The target is a SnoaL-like domain-containing protein from Mycobacteriales: MLDGGMETLTEKYIDAVNNADLAGLIALFEPTATLSQKGRLYEGTDQIADFYRELWLPGPSAHEVERQFVDGNAVIVQFKAVSPTGEIRHAVDVFIVKGNLFESLEIYYR

The starting binder is an antibody Fv: VH: EVQLVESGGGLVKPGGSLKLSCAASGFTFSDFVMSWVRQTPEKRLEWVAMILGSSGATYYPDSVKGRFTISRDNAKNTLYLQMSSLRSEDTAMYYCARGEIGIGFDYWGQGTLVTVSS VL: DIQMTQSPASQSASLGESVTITCLASQTTNKFLAWYQQKPGKSPQLLIYAADKLADGVPSRFSGSGSGTKFSFKISSLQAEDFVSYYCQQYNSLPWTFGGGTKLEIK

Predicted starting complex, target first:
Amino acid sequence: MLDGGMETLTEKYIDAVNNADLAGLIALFEPTATLSQKGRLYEGTDQIADFYRELWLPGPSAHEVERQFVDGNAVIVQFKAVSPTGEIRHAVDVFIVKGNLFESLEIYYR
Amino acid sequence: EVQLVESGGGLVKPGGSLKLSCAASGFTFSDFVMSWVRQTPEKRLEWVAMILGSSGATYYPDSVKGRFTISRDNAKNTLYLQMSSLRSEDTAMYYCARGEIGIGFDYWGQGTLVTVSS
Amino acid sequence: DIQMTQSPASQSASLGESVTITCLASQTTNKFLAWYQQKPGKSPQLLIYAADKLADGVPSRFSGSGSGTKFSFKISSLQAEDFVSYYCQQYNSLPWTFGGGTKLEIK
């Protein structure tokens, strides 16, 4: 994956979360990919899909990239997420990319 | 071909109970969020219950919370709605609906009529 | 809860004309708004999702637009089968809520 390809992949991720496009989001992950948050592990695209279904039930949040860093096959993205009611949260996503897809995502809230 | 077929509707007195069923076919049932949506005699549409595919988590609006229970049997491709403490305002056509959070309700059954009257 | 105000409640039009139906939300729904068609005696059918995307098999004379709190649904070149009822629905947050509906009648 070229560096520009990894940035394109994370741009597709932001677009999918901002549009609640679950199918488009899941297509960005390896079938065996993992997602982790606060010590919980979601293995495979089925479990990752359920994570986003539950996350989006109160409504999706608008994600605005603040900073992005690339180091090897890792992409680190800082977000400001604005909820449907105007609440602001800051998060850091750490993506590991293999080939053209995400192999893992670790989500950290401030 | 996606098909959703509801059954179990009927006439019931206030305070009574009724269990609706929805037989699903033509898709991998366990992959989808399923809901019940009702349409009143005044033609207003109201979402009344949702259940997730894998986790089985359930959600209800305040109008039916505590009185209605949605459930599913993924082995039988069947969705259920257990209704209790029924009121006249629960009179409606009840639709089984398949959905995805980002898409809304892409397939609906034909509906089953529930009438709550003395 | 997000209240959906759909207007008009009814609309008369002739074959071949265009009509526009609107929905106003009490709070933002971002782009998570759907439009359904309901023929008499039948269940609703999805026409538009994500405010402006056509569901599979829906003719291109149907279109949607808008975001946030203001949404429009347009039918161009009305056909006989289009004189039925239409509903908007937000799916931004639970409870998911519907507009009051619009009945389209032939002049």

The site centers on helical Arg53, Glu54, Trp56 and Leu57, the following Pro58–Pro60 loop, and nearby Asn19 and Ala20. Binder residues are prefixed H: (heavy) or L: (light) and numbered sequentially along each chain; unprefixed residues are the target's. Initially, H:Glu100 forms a salt bridge with Arg53, several side chains gather around Leu57, and L:Phe32 rests against Asn19, Ala20 and Pro60.

All structures and binding effects here are model predictions, and experiments might show otherwise. Each mutant is compared with its parent, the best design so far.

Mutating H:glycine 53 to proline and L:serine 93 to phenylalanine raises predicted affinity greatly. In CDR-H2, proline meets Leu57 where glycine had no steady contact. In CDR-L3, phenylalanine trades serine's contact with Pro58 for Val82 and Pro84. The pose shifts: H:Met50 and H:Leu52 reach Pro58 and H:Val33 reaches Leu57, while light-chain backbone hydrogen bonds to Leu57 and Gly59 disappear. Added nonpolar packing may explain the gain, though neither mutation can be credited alone. This becomes the parent.

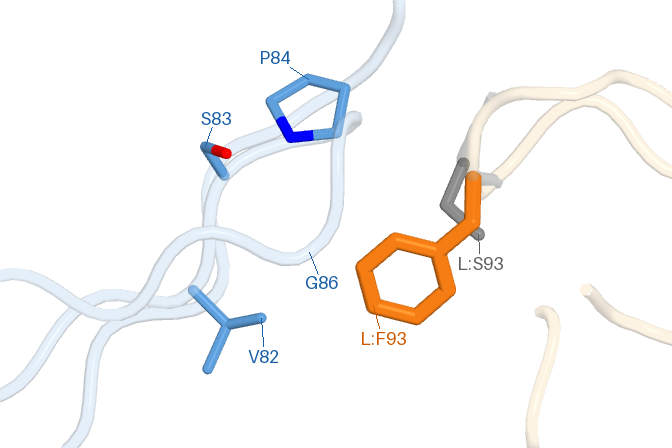
L:serine 93 to phenylalanine beside Val82, Ser83, Pro84 and Gly86, with the old side chain gray, the new one orange and target residues blue. Here and below, any dashes link polar atoms that lie close in one sampled model; the text follows the consensus of the predictions, so the two can differ.

Changing H:leucine 52 to methionine is predicted to be harmful. This CDR-H2 side chain keeps its Glu54 contact but exchanges Pro58 for Leu57. Branched leucine may fit against the proline ring better than flexible methionine does.

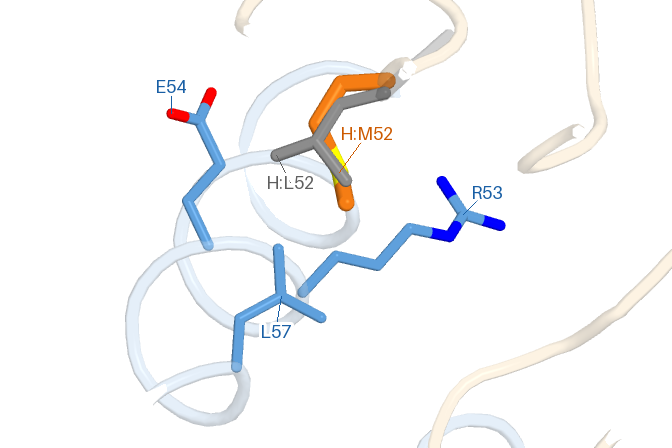
H:leucine 52 to methionine, with Arg53, Glu54 and Leu57.

With H:leucine 52 to tryptophan, binding is far less likely, by the model. In a different pose, the indole hydrogen-bonds to Asp50 and Glu54 and lies against Arg53, Glu54 and Leu57. Pro58 is again lost, and the extra contacts apparently cannot repay the rearrangement.

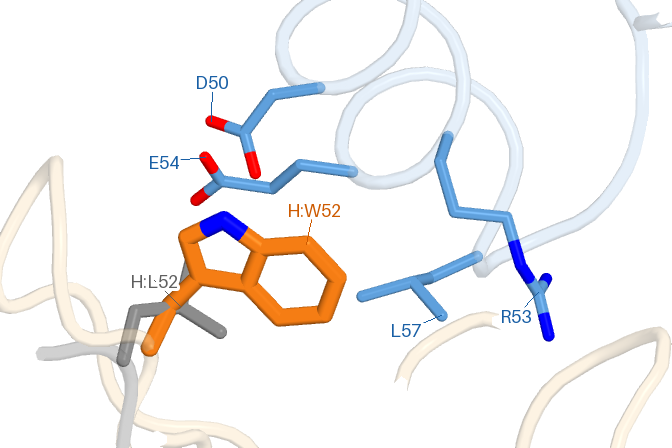
H:leucine 52 to tryptophan, with Asp50, Arg53, Glu54 and Leu57.

Predicted affinity falls sharply for H:glutamate 100 to phenylalanine with L:phenylalanine 93 to glycine. The model cannot place this mutant reliably. It gives up both the CDR-H3 charge that pairs with Arg53 and the ring covering Val82 and Pro84; either loss could matter.

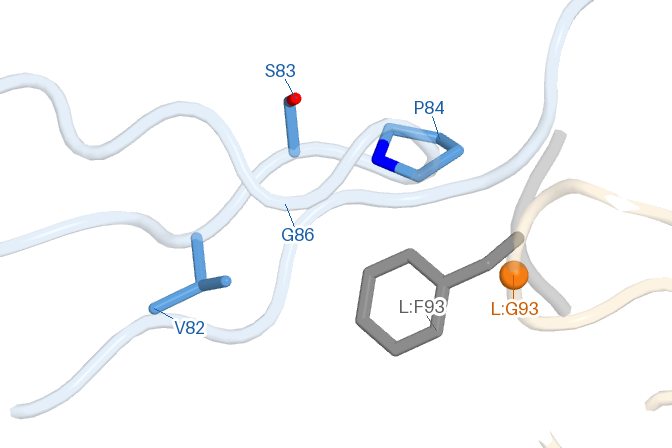
L:phenylalanine 93 to glycine, with Val82, Ser83, Pro84 and Gly86.

Combining H:aspartate 31 to leucine with H:isoleucine 101 to proline is predicted to be harmless, without a clear gain. The CDR-H1 hydrogen bond from position 31 to Arg53 survives, since it uses the binder's backbone. Proline in CDR-H3 keeps isoleucine's Arg53 and Trp56 contacts but loses Ala20 and Leu57. As the pose shifts, H:Val33 and H:Leu52 move onto Arg53, perhaps offsetting lost packing at Leu57 and Pro58. The parent is kept.

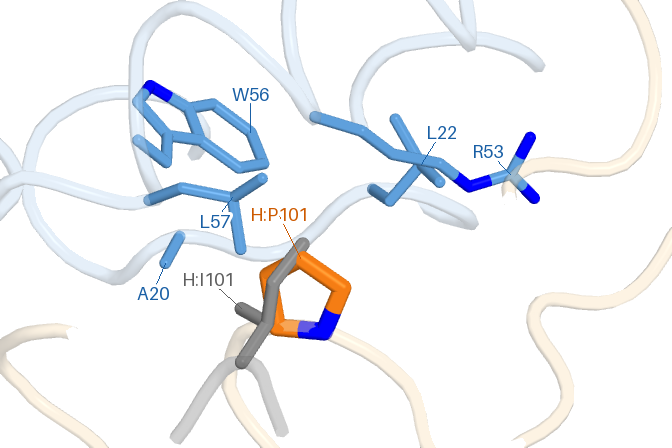
H:isoleucine 101 to proline, with Ala20, Leu22, Arg53, Trp56 and Leu57.

The mutant carrying H:isoleucine 101 to glutamate and L:leucine 94 to valine is less likely to bind, by the model. The pose changes, and of isoleucine's four partners glutamate retains only Arg53. In CDR-L3, the backbone hydrogen bond of position 94 moves from Pro84 to Leu57. A charge probably suits the greasy Ala20, Trp56 and Leu57 patch poorly, but the valine may also contribute.

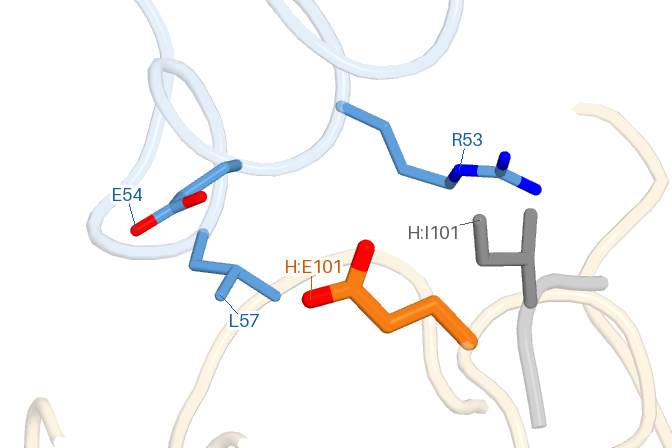
H:isoleucine 101 to glutamate, with Arg53, Glu54 and Leu57.

Together, H:serine 55 to aspartate and L:tryptophan 96 to leucine are predicted to be very harmful. No dependable pose emerges. The CDR-H2 serine donated a hydrogen bond to Glu54, which aspartate might repel. The CDR-L3 tryptophan both covered Pro58 and hydrogen-bonded to its backbone, and leucine's side chain has no donor.

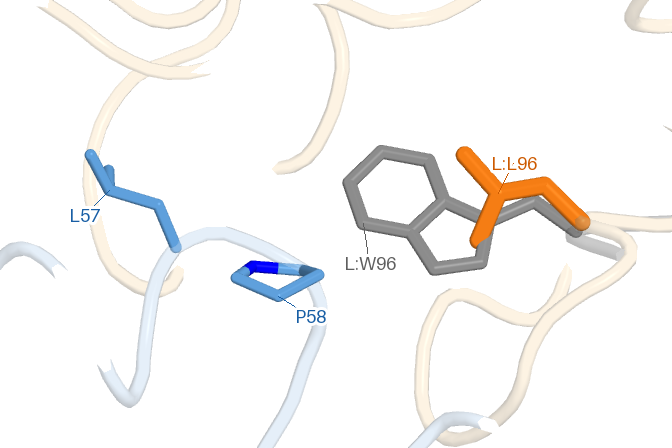
L:tryptophan 96 to leucine, with Leu57 and Pro58.

For H:serine 55 to alanine, predicted affinity falls. Without the hydroxyl that bonded to Glu54, the residue has no lasting target contact and the binder sits differently. That hydrogen bond appears to help hold CDR-H2 in place.

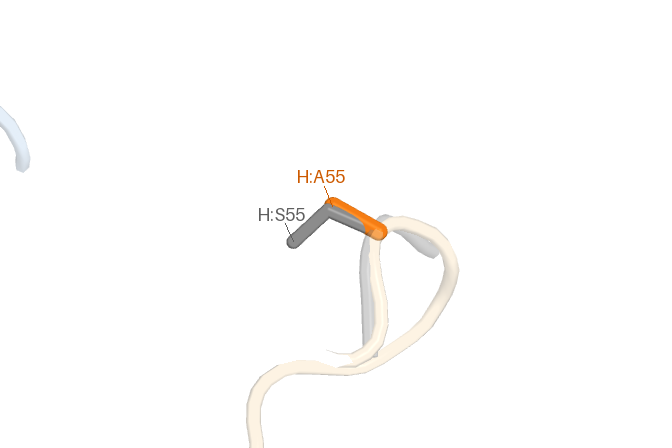
H:serine 55 to alanine, with no target residue near enough to draw.

Mutating H:proline 53 to leucine makes binding much less likely, by the model. Proline lay against Leu57, whereas the mutant's placement is uncertain. Since leucine is also nonpolar, proline's compact shape or its restraint on the backbone may be what counts.

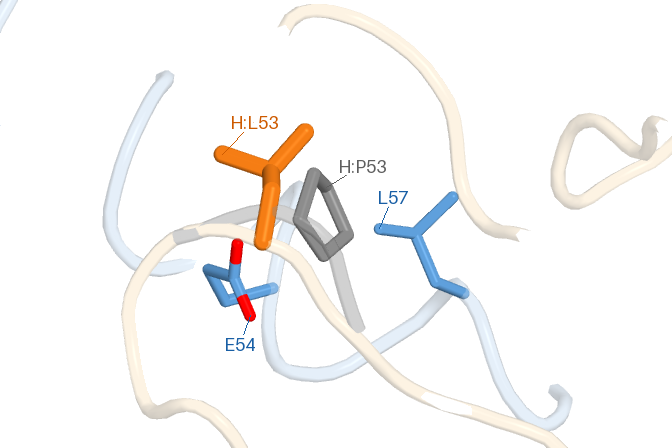
H:proline 53 to leucine, with Glu54 and Leu57.

A steep fall in predicted affinity follows H:glutamate 100 to tyrosine. Tyrosine cannot form the salt bridge with Arg53, and the model finds no convincing pose. This single mutation suggests that the position needs the charge, has no room for a ring, or both.

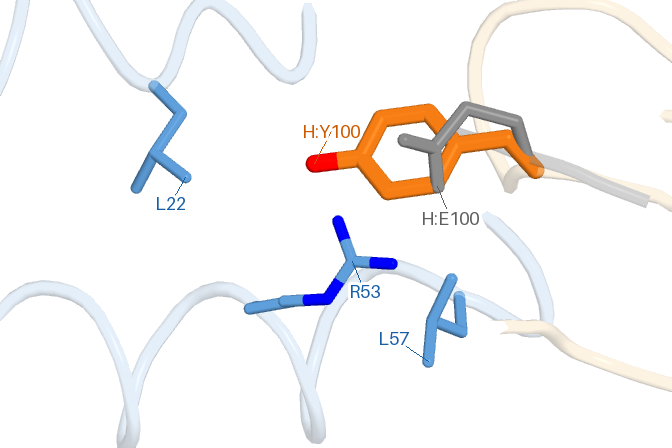
H:glutamate 100 to tyrosine, with Leu22, Arg53 and Leu57.

Changing H:isoleucine 101 to valine is predicted to be helpful. Both residues touch Ala20, Arg53, Trp56 and Leu57, so the contacts do not explain the gain. Valine, one carbon smaller and still branched, may sit more comfortably. This mutant is the new parent.

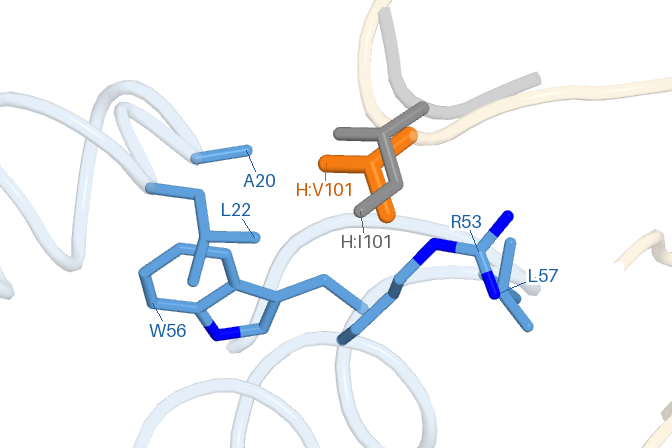
H:isoleucine 101 to valine, with Ala20, Leu22, Arg53, Trp56 and Leu57.

Predicted affinity drops with L:phenylalanine 32 to tyrosine. The CDR-L1 ring leaves Asn19, Ala20 and Pro60 and meets Arg53 in a different pose. Its original seat may not accommodate an added hydroxyl.

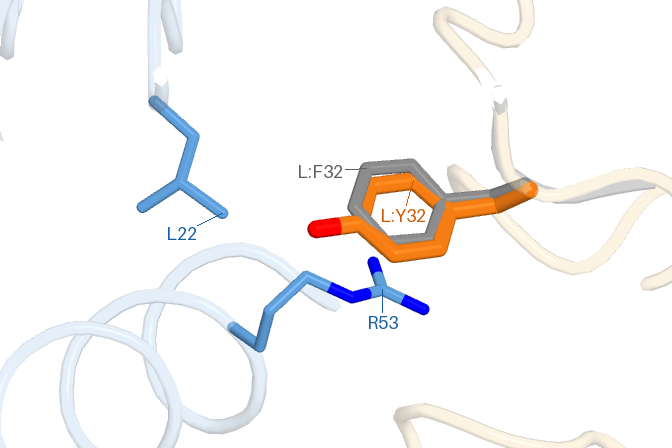
L:phenylalanine 32 to tyrosine, with Leu22 and Arg53.

Pairing H:aspartate 31 to asparagine with L:leucine 94 to tyrosine is predicted to be harmful. Tyrosine keeps the backbone bond to Pro84, packs against Pro84 and Thr85, and adds a hydrogen bond to the Pro58 backbone. However, asparagine loses the Arg53 bond and only grazes Leu57, while H:Leu52, H:Ser54 and H:Ser55 lose contacts with Glu54. The heavy chain's losses seem to outweigh the light chain's gains.

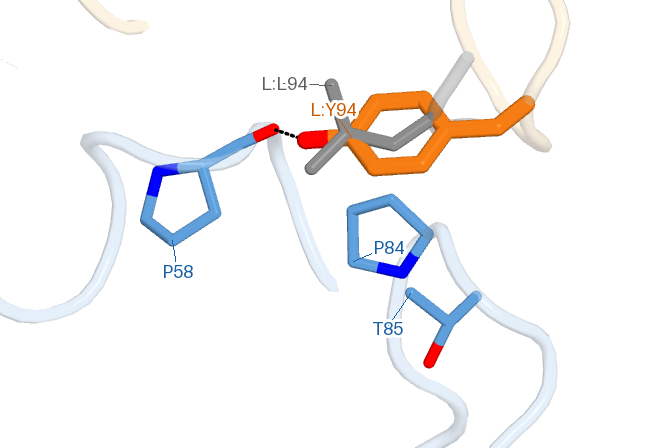
L:leucine 94 to tyrosine, with Pro58, Pro84 and Thr85.

By the model, L:tyrosine 91 to aspartate leaves binding far less likely. This CDR-L3 tyrosine only brushed Pro58, Gly59 and Pro60; aspartate makes no steady contact, and the pose changes. Such light contacts hardly account for the loss, so the ring may support the binder's own loops.

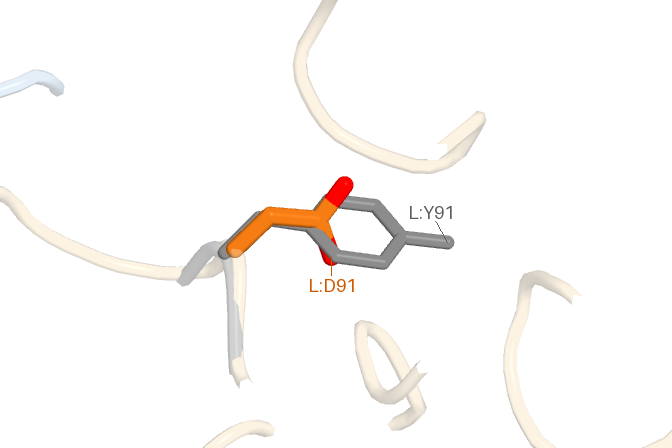
L:tyrosine 91 to aspartate, with no target residue near enough to draw.

The mutation L:leucine 94 to phenylalanine is predicted to be strongly harmful. Leucine's backbone bonded to Pro84, but this mutant has no trustworthy pose. Bulk alone is an incomplete explanation, since tyrosine found a place here in a double mutant, perhaps aided by its extra hydrogen bond.

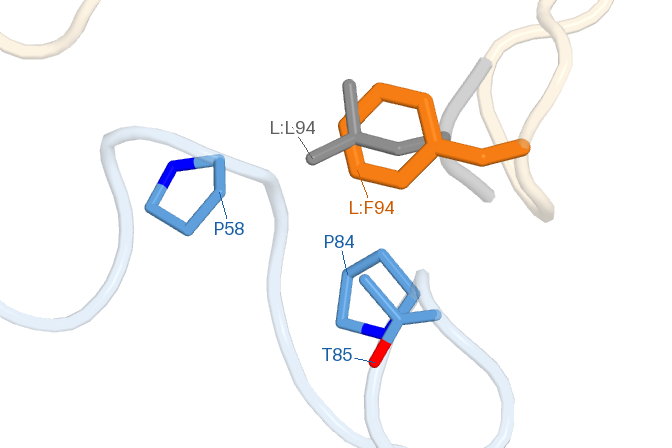
L:leucine 94 to phenylalanine, with Pro58, Pro84 and Thr85.

With H:valine 33 to leucine and L:leucine 94 to glutamate, predicted affinity falls. The larger CDR-H1 residue loses Leu57, and the backbone bond of position 94 switches from Pro84 to Leu57. The shifted pose pulls H:Met50 and H:Leu52 off Pro58 and brings H:Asp31 near the like-charged Asp46. Either mutation could drive this.

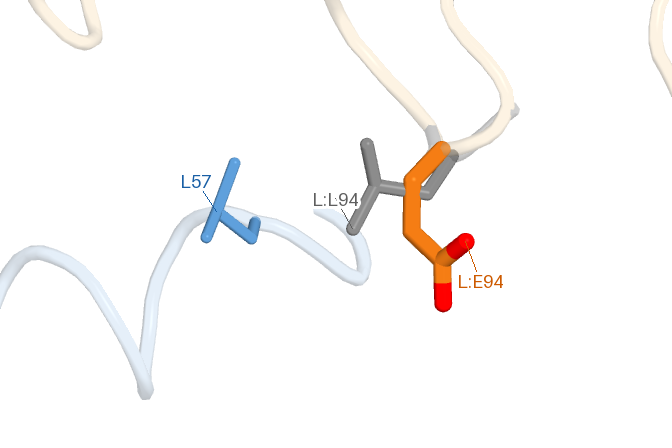
L:leucine 94 to glutamate, with Leu57.

Mutating H:valine 33 to alanine makes binding more likely, by the model. Alanine still touches Leu57, so no new contact explains the improvement; a lone methyl may ease crowding there. The mutation is kept.

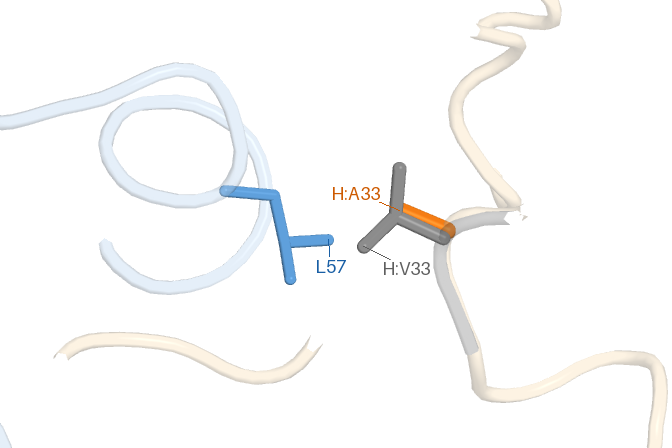
H:valine 33 to alanine, with Leu57.

This last mutant is the best design, with a confidently modelled interface and predicted binding far above the start. It carries H:Ala33, H:Pro53, H:Val101 and L:Phe93.

Its sequence is: VH: EVQLVESGGGLVKPGGSLKLSCAASGFTFSDFAMSWVRQTPEKRLEWVAMILPSSGATYYPDSVKGRFTISRDNAKNTLYLQMSSLRSEDTAMYYCARGEVGIGFDYWGQGTLVTVSS VL: DIQMTQSPASQSASLGESVTITCLASQTTNKFLAWYQQKPGKSPQLLIYAADKLADGVPSRFSGSGSGTKFSFKISSLQAEDFVSYYCQQYNFLPWTFGGGTKLEIK

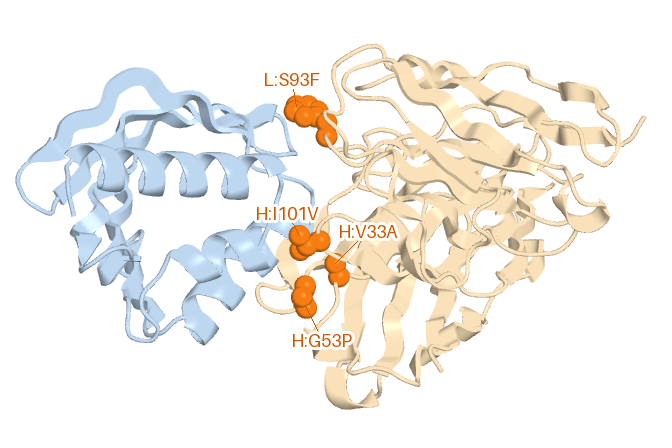
The final complex, with the target pale blue, the binder pale orange and side chains that differ from the start as orange spheres.

Against this target, the predictions favor compact nonpolar side chains around Leu57: alanine at H:33, proline at H:53 and valine at H:101. They favor polar partners for the helix's charges, with H:Glu100 pairing with Arg53 and H:Ser55 donating a hydrogen bond to Glu54. H:Leu52 and L:Trp96 cover Pro58, L:Phe32 suits the Ala20 and Pro60 surface, and L:Phe93 reaches Val82 and Pro84, although the last and L:Trp96 were changed only in double mutants. Leucine at L:94 and tyrosine at L:91 are best retained. The predictions argue against larger residues at H:52 and H:53, aromatics at H:100, a hydroxyl on the L:32 ring, acids in place of nonpolar or aromatic residues, and new contacts gained at the expense of those with Glu54 and Pro58.